Client: Which surface of the target does this minibinder cover? The target is a bacterial AAA family ATPase.

Target sequence: MKQGRMIIITGSPGTGKSTTASIVAKESTLSKSVHLHTDDFYHYICKGAIPPFLPESQEQNLIVIEAFLEAAKRFARGGFDVVIDGIVGPWFLGPWLQAVQDNYEVHYIILRATKEETMKRAINRSKFDEETNTELVEKMWEQFNNLEHYESNVIDTTDLSIEQSVARIKAEIEEKSSLLIHLM

Starting binder: MDDLEELYKKLKKLAKKGVNDETEEEAKEAIRDVFDEYFHKFSRDDWEEFMMIMHWFYYKFIKR

Structure prediction before any mutation:
């Protein structure tokens, strides 16, 4: 069978997530690949979008992720490497674990720099006042801190160039060091 | 660029009006109105930042 792989590249701001994901997709060892952004499926909602952080958005959020996963699975069945770029924390792995149960190969790779480096990078990019920007970035960094058994899926990018990060991700994929495994 | 700065200013104005002094439903409605106004104004490059700002504002000033 020539089924492709699903490769999740996630992490906090300032980790080079999207740039890294783009390169990983272009340099895939398979003959075909796609780079999918999870947030695009929200952006396609022309009318009736509910802010995803509100409690009443639960049904919408499930529909959006299920639609995204159907597209990702269809590409994988077509023999594409599917590089998935987005915020995918451990709190939201259920649908991805179901894909593992359905015999899709799913890699879960988390990019993280130190808090200090992440804050430094965010200040240099700021469109907001320093206080607001600092609070935003700290909140998001904390979402990917102390991931318990998913700590082994983390690549520390603090001292890595983009090229070095890509190389580490490729090694994780080939060695299957960051596979999601659904255990009963 | 100007759209993210405009959003930020609008959210700061909402915070100053005392959104937290209203019922939670009225505060959520104000958030939804801002969300609807800006939801389709951003390209992909800025869209994640838009979502982060709205999420943070909700938890800082509404949900706590």
């Amino acid at each position: 069978m020539k089924q492709g792989r699903m490769i999740i590249i996630t992490g906090s701001p300032g980790t080079g997530k999207s740039t890294t994901a783009s390169i990983v997709a272009k340099e895939s060892t398979l003959s075909k690949s796609v780079h999918l952004h999870t947030d695009d499926f929200y952006h396609y909602i022309c009318k009736g979008a509910i802010p995803p952080f509100l409690p009443e958005s639960q049904e919408q959020n499930l529909i959006v992720i299920e639609a995204f996963l159907e597209a990702a699975k269809r590409f994988a069945r077509g023999g594409f490497d599917v590089v998935i770029d987005g915020i995918v924390g451990p709190w939201f792995l259920g649908p991805w674990l179901q894909a593992v149960q359905d015999n899709y190969e799913v890699h879960y790779i988390i990019l993280r720099a130190t808090k200090e480096e992440t804050m430094k990078r965010a200040i240099n990019r700021s469109k907001f006042d320093e206080e607001t920007n600092t609070e935003l970035v700290e909140k998001m960094w904390e979402q990917f801190n102390n991931l318990e058994h998913y700590e082994s899926n983390v690549i520390d990018t603090t001292d890595l160039s983009i090229e070095q990060s890509v190389a580490r991700i490729k090694a994780e994929i080939e060695e299957k060091s960051s596979l999601l495994i659904h255990l009963m | 660029m100007d759209d993210l700065e405009e959003l930020y200013k609008k959210l700061k104005k909402l915070a100053k009006k005392g959104v937290n002094d209203e019922t939670e439903e009225e505060a959520k409605e104000a958030i939804r109105d801002v969300f609807d106004e800006y939801f389709h104004k951003f390209s992909r490059d800025d869209w994640e930042e838009f979502m982060m700002i709205m999420h943070w504002f909700y938890y800082k000033f509404i949900k706590r």

Consultant: It covers a target loop running through Pro51, Pro52 and Phe53, the nearby helix bearing Asp39 and His43, and a loop and helix stretching from Lys127 to Met140. This surface mixes hydrophobic and charged groups, and all three binder helices reach it. The structures and binding effects here are all computed, with nothing measured in a laboratory.

Client: For the first step, is the effect of the binder mutation p.Tyr59Glu on affinity positive, negative, or null?

Consultant: Positive, by prediction, so it is carried forward. Tyr59, on the binder's third helix, only grazes target Phe53, whereas glutamate forms a salt bridge with target Lys139. Trading an underused ring for a complementary charge plausibly explains the gain. Binder Asp2 also pairs with target Lys127.

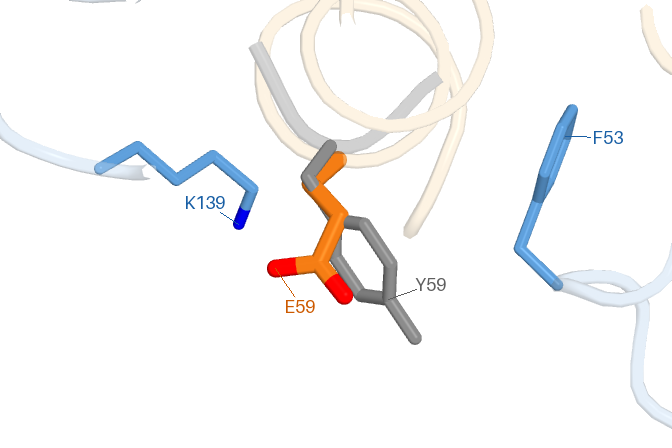
The p.Tyr59Glu site, with the old side chain gray, the new one orange, and target Phe53 and Lys139 blue. Dashes in these pictures mark polar contacts in a single prediction; the description keeps to bonds found in a majority of the models.

Client: Does p.Asp45Glu bring about stronger binding than the best design so far?

Consultant: No; predicted binding is about the same, and Asp45 stays. Neither acid makes a lasting target contact from this third-helix position, so the extra length seems to offer nothing.

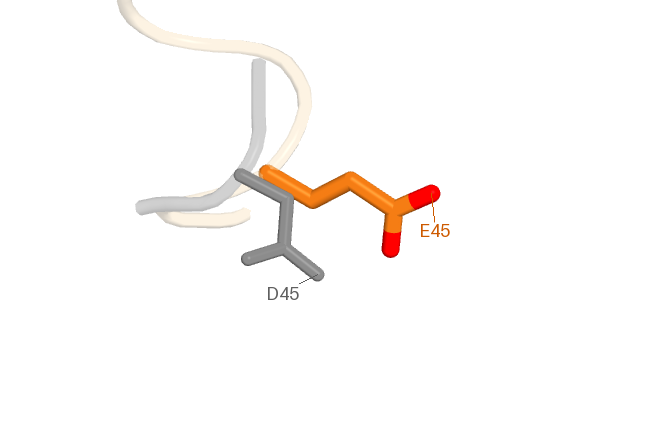
The p.Asp45Glu site, with no target residue near enough to draw.

Client: Is the p.Asp2Tyr/p.Tyr8Asn/p.Phe39Ile variant worse at binding than the best design so far?

Consultant: Yes, it is predicted to be worse and is dropped. On the first helix, Tyr2 loses the salt bridge to target Lys127, while Asn8 still meets target Phe128 but lacks tyrosine's hydrogen bonds to target Asp129 and Thr132. On the second, Ile39 only brushes target Ala49, where phenylalanine rested. Any of these losses could contribute.

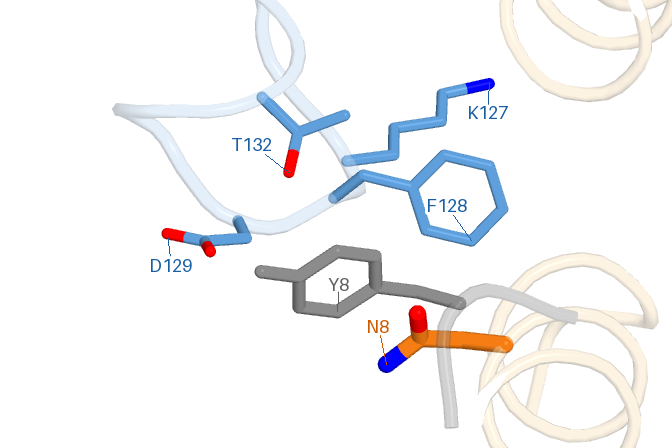
The p.Tyr8Asn site with target Lys127, Phe128, Asp129 and Thr132.

Client: With p.Phe35Val, does the binder become less sticky toward the target?

Consultant: Yes, far less sticky in the model, so Phe35 stays. Its ring extends from the second helix to target Pro51 and Pro52, while valine reaches only the former. Aromatic faces sit well against proline rings, and a short branched side chain probably cannot cover this loop.

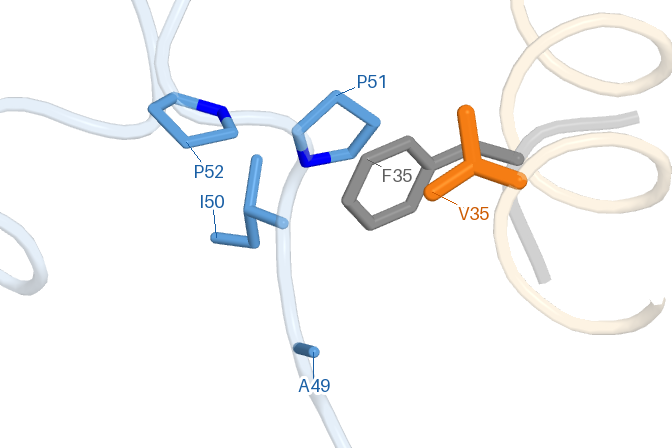
The p.Phe35Val site with target Ala49, Ile50, Pro51 and Pro52.

Client: Is the effect of p.Trp56Phe positive, negative, or null?

Consultant: Essentially null for predicted affinity, so Trp56 remains on the third helix. Tryptophan lies against target Thr132, Glu135 and Leu136 and hydrogen-bonds to that glutamate. Phenylalanine loses the bond but contacts target Glu135, Leu136 and Lys139, suggesting that either ring can serve. Binder Glu59 also loses its salt bridge, without an evident net cost.

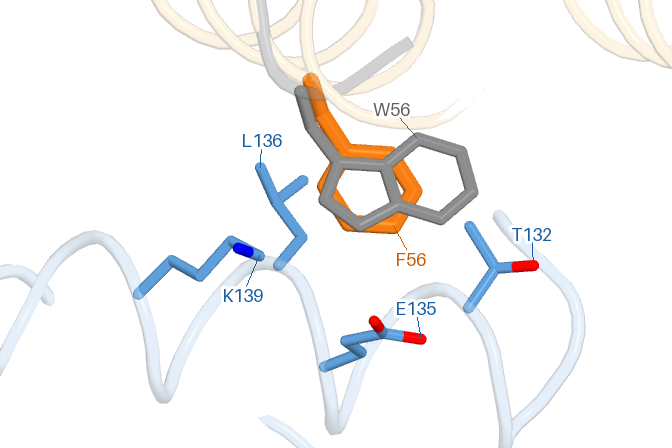
The p.Trp56Phe site with target Thr132, Glu135, Leu136 and Lys139.

Client: Does p.Arg32Ser/p.Ile53Glu/p.Met54Lys bring about stronger binding?

Consultant: No, predicted binding weakens greatly, and the set is discarded. Beforehand, binder Arg32 rests on target Pro51 and Leu54, binder Ile53 on target Phe128 and Leu136, and binder Met54 on target Phe53. The variant cannot be placed reliably, so its contacts are unknown. Charges facing hydrophobic patches may be unfavorable, but no single mutation can be blamed.

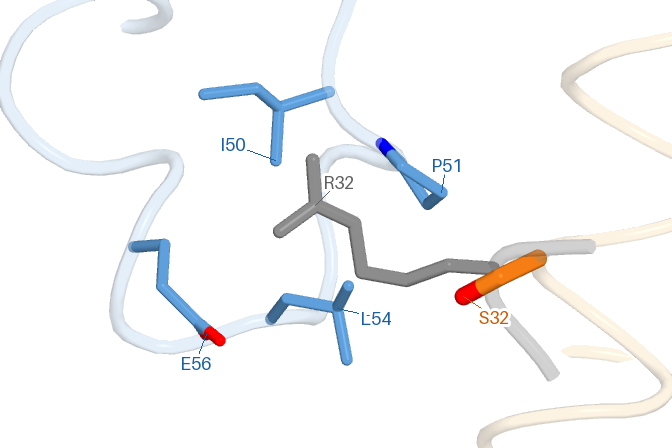
The p.Arg32Ser site with target Ile50, Pro51, Leu54 and Glu56.

Client: Is p.Trp56Leu worse at binding than the best design so far?

Consultant: Yes, it is modelled as worse, so tryptophan stays. Leucine touches target Leu136, Lys139 and Met140 but gives up target Thr132 and Glu135. Since phenylalanine also lacks the hydrogen bond and is tolerated, the likelier loss is a broad aromatic face against this target helix.

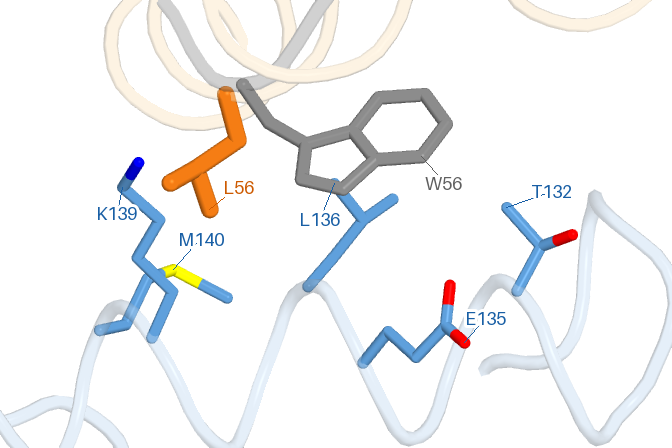
The p.Trp56Leu site with target Thr132, Glu135, Leu136, Lys139 and Met140.

Client: With p.Met54Tyr, does the binder become less sticky?

Consultant: Yes, less sticky by prediction, and it is not kept. From the third helix, tyrosine retains methionine's contact with target Phe53 and adds target Pro51. However, binder Arg32 loses target Leu54, and binder Phe35 loses target Pro52. The larger ring may crowd the loop away from its other partners.

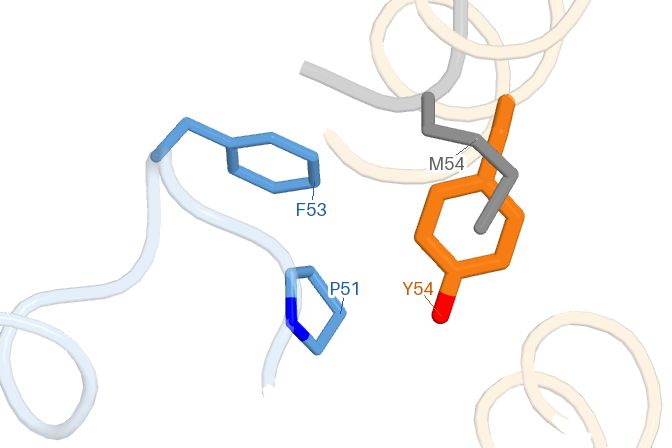
The p.Met54Tyr site with target Pro51 and Phe53.

Client: In the next step, is the effect of p.Glu5Gln positive, negative, or null?

Consultant: Null, as computed, so Glu5 stays. Both side chains only skim target Lys127 from the first helix, so removing the charge apparently disturbs little.

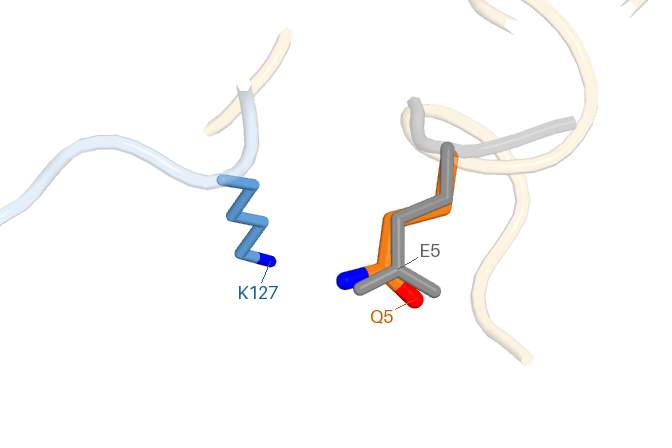
The p.Glu5Gln site with target Lys127.

Client: Does p.Asp2Trp bring about stronger binding?

Consultant: No, binding is expected to weaken, and Asp2 is retained. Aspartate pairs with target Lys127, whereas tryptophan finds no stable partner. The bridge from binder Glu59 to target Lys139 also disappears. Losing these charge pairs may account for the decline in this pose.

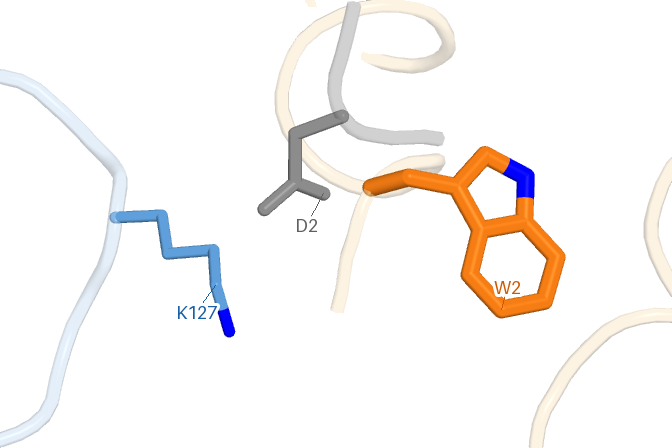
The p.Asp2Trp site with target Lys127.

Client: Is p.Met54Gly worse at binding than the best design so far?

Consultant: No, it is predicted to be far better and is carried forward. Glycine hardly reaches target Phe53, which methionine leaned on, but the first helix changes partners. Binder Leu4 and Glu5 now meet target Phe128 in place of binder Tyr8, and Glu5 hydrogen-bonds to the backbone of target Asp129. Binder Asp2 releases target Lys127, so that pair seems dispensable here. Given the result with tyrosine, I infer that less bulk at position 54 lets the binder settle more favorably.

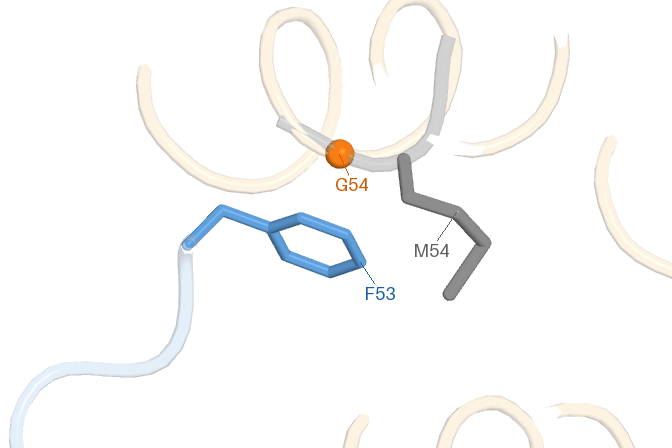
The p.Met54Gly site with target Phe53, the old binder superimposed on the new pose.

Client: With p.Trp47Gln/p.Met51Lys/p.Ile53Ala, does the binder become less sticky?

Consultant: Yes, far less sticky in the prediction, so these third-helix mutations are dropped. Trp47 covers target Asp39, Tyr42, His43 and Pro52; glutamine offers only a hydrogen bond to that histidine. Binder position 51 trades target Pro52 and Phe53 for a salt bridge to target Asp39, and Ala53 no longer reaches target Phe128. The new polar links seemingly cannot replace so much packing, though individual effects are unresolved.

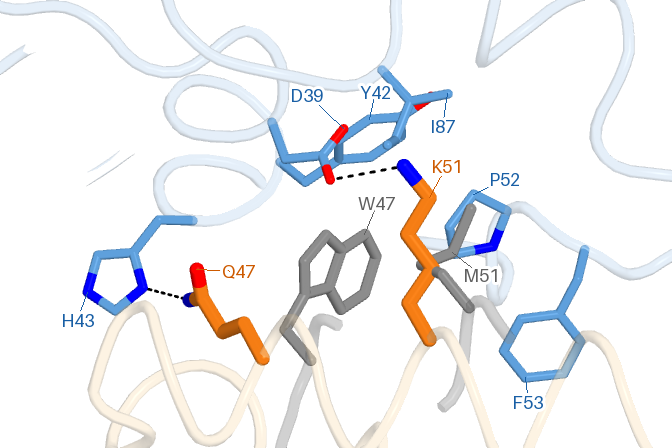
The p.Trp47Gln/p.Met51Lys sites with target Asp39, Tyr42, His43, Pro52, Phe53 and Ile87.

Client: Is the effect of p.Ala30Leu on affinity positive, negative, or null?

Consultant: Negative in the model, so Ala30 stays. Neither residue steadily touches the target from this second-helix position. Binder Glu5 loses its hold on target Phe128 and Asp129, but the local contacts do not explain the result.

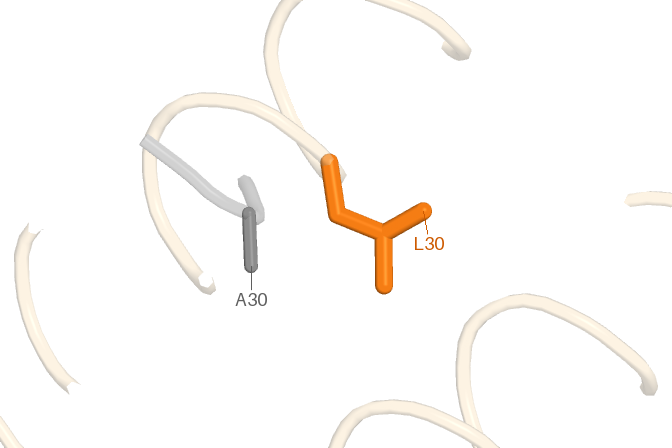
The p.Ala30Leu site, with no target residue close enough to show.

Client: Does p.Met52Ala bring about stronger binding than the best design so far?

Consultant: No, predicted binding weakens sharply, and this variant is set aside. Methionine reaches from the third helix to target Pro13, Leu136, Val137 and Met140, while alanine keeps only the last. Shortening it probably leaves this hydrophobic patch poorly filled.

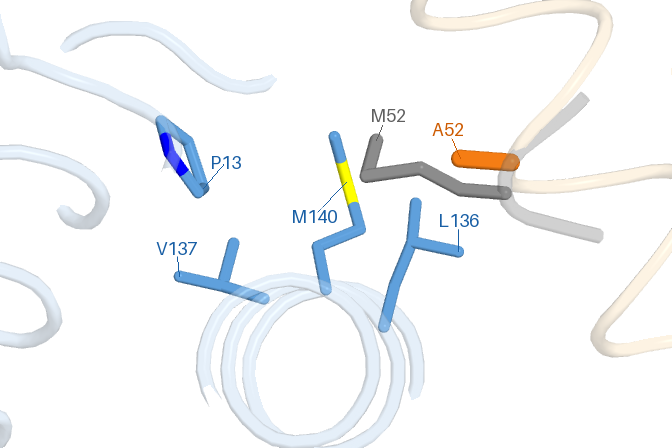
The p.Met52Ala site with target Pro13, Leu136, Val137 and Met140.

Client: Is p.Met52Tyr worse at binding than the best design so far?

Consultant: Yes, it is computed to be worse and is not adopted. Tyrosine keeps target Pro13 and Met140 but misses target Leu136 and Val137. From this position, a rigid ring may follow the patch less well than flexible methionine.

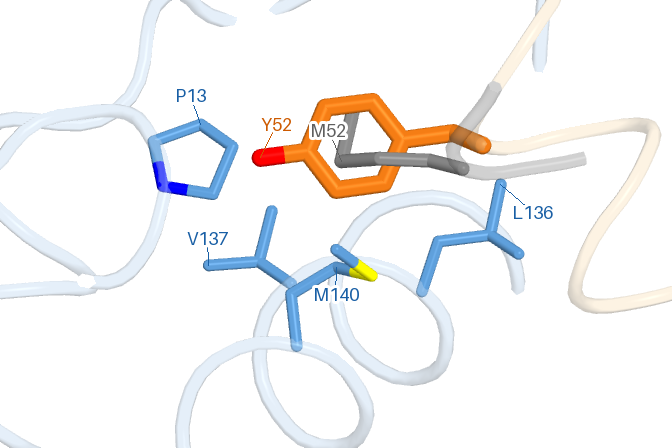
The p.Met52Tyr site with target Pro13, Leu136, Val137 and Met140.

Client: With p.Ile31Leu, does the binder become less sticky?

Consultant: Yes, much less sticky by prediction, so Ile31 stays on the second helix. Isoleucine touches target Pro51 and Phe53, while leucine keeps only the latter, and binder Glu5 again loses target Phe128 and Asp129. The two side chains are isomers, which suggests that branching matters to the fit against this loop.

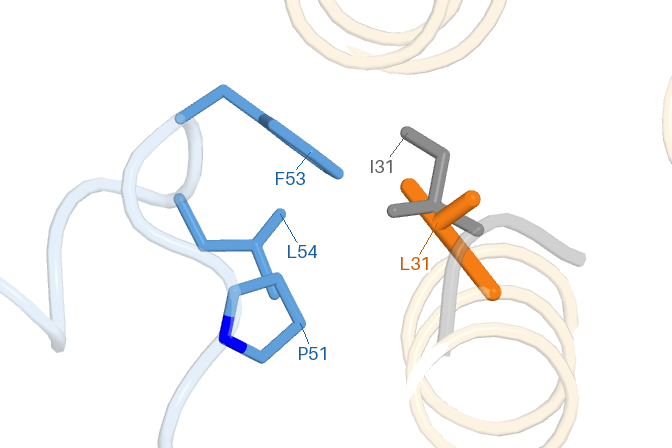
The p.Ile31Leu site with target Pro51, Phe53 and Leu54.

Client: Is the effect of p.Tyr8Arg/p.His40Arg/p.Glu48Val positive, negative, or null?

Consultant: Strongly negative for predicted affinity, so none is kept. Arg8 meets target Phe128 but loses tyrosine's contacts with target Thr132, Glu135 and Leu136. On the second helix, Arg40 preserves a hydrogen bond to the backbone of target Ile45 and adds one to that of target His43. On the third, Val48 forfeits salt bridges to target Lys17 and Arg125. The losses at binder positions 8 and 48 are plausible causes, but neither is isolated.

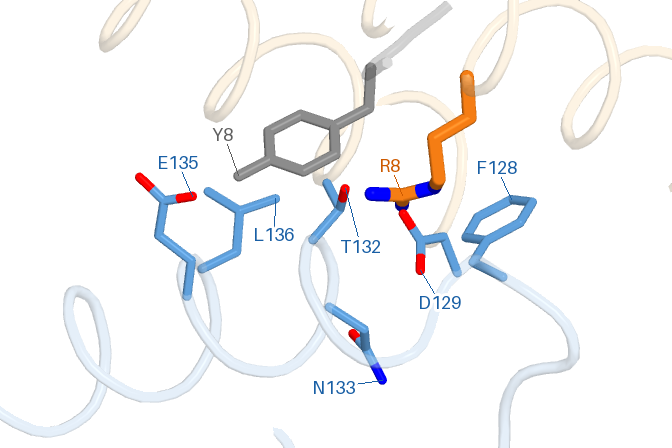
The p.Tyr8Arg site with target Phe128, Asp129, Thr132, Asn133, Glu135 and Leu136.

Client: Does p.Phe39Tyr/p.Glu49Tyr/p.Met52Ala bring about stronger binding?

Consultant: Yes, stronger binding is predicted, and all three are carried forward. Tyr39 keeps target Ala49 and exchanges packing against target Tyr42 and His43 for hydrogen bonds with target His43 and Ile45. Glu49, on the third helix, meets only target Ser126 and Phe128; tyrosine also reaches target Leu136, Val137 and Met140 and hydrogen-bonds to target Asn133. Binder Ala52 touches target Leu136 and Met140.

Because p.Met52Ala alone fares so poorly, its companions appear to compensate. Tyr49 may take over much of the patch that methionine vacates, although this step cannot apportion the credit.

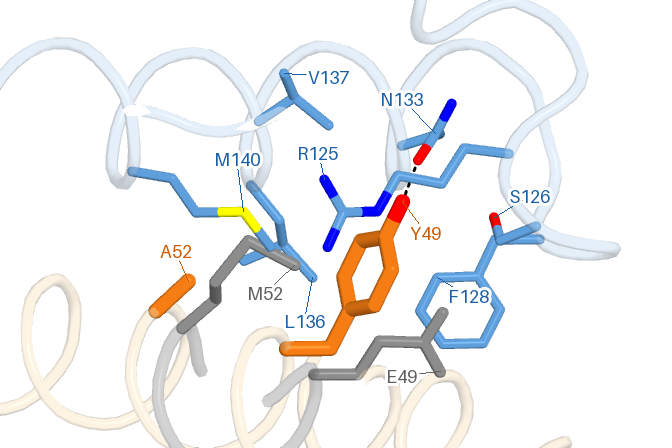
The p.Glu49Tyr/p.Met52Ala sites with target Arg125, Ser126, Phe128, Asn133, Leu136, Val137 and Met140.

Client: Which design is best overall?

Consultant: The one carrying p.Phe39Tyr/p.Glu49Tyr/p.Met52Ala/p.Met54Gly/p.Tyr59Glu. It is predicted to bind far better than the starting design, and its interface is modelled with confidence.

Final sequence: MDDLEELYKKLKKLAKKGVNDETEEEAKEAIRDVFDEYYHKFSRDDWEYFMAIGHWFYEKFIKR

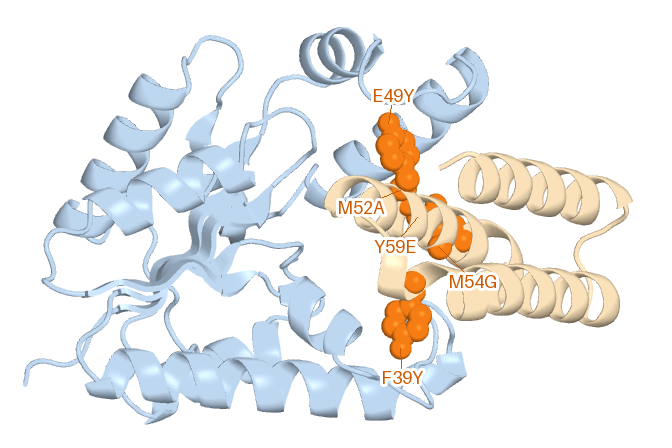
The whole final complex, with the target pale blue, the binder pale orange, and side chains that differ from the start as orange spheres.

Client: What does this target want from a binder?

Consultant: The predictions favor a close hydrophobic fit around the target loop from Pro51 to Phe53. On the binder, that means isoleucine at 31, an aromatic ring at 35 and tiny glycine at 54. Binder Trp47 and Met51 also cover this loop, though the evidence for them comes from a combined change.

Along the target helix bearing Leu136 and Met140, they favor an aromatic residue at binder position 56 and a side chain that fills the patch around target Val137: either binder Met52, or Tyr49 alongside Ala52 and Tyr39. Around these patches, the favored design has acids at binder position 59, facing target Lys139, and position 48, facing target Lys17 and Arg125, while binder Tyr8 hydrogen-bonds to target Glu135. Support for positions 8 and 48 is again indirect.

The predictions argue against added bulk at binder positions 2, 30 and 54, against replacing hydrophobic contacts with charges, and against shrinking position 52 unless another side chain covers its patch.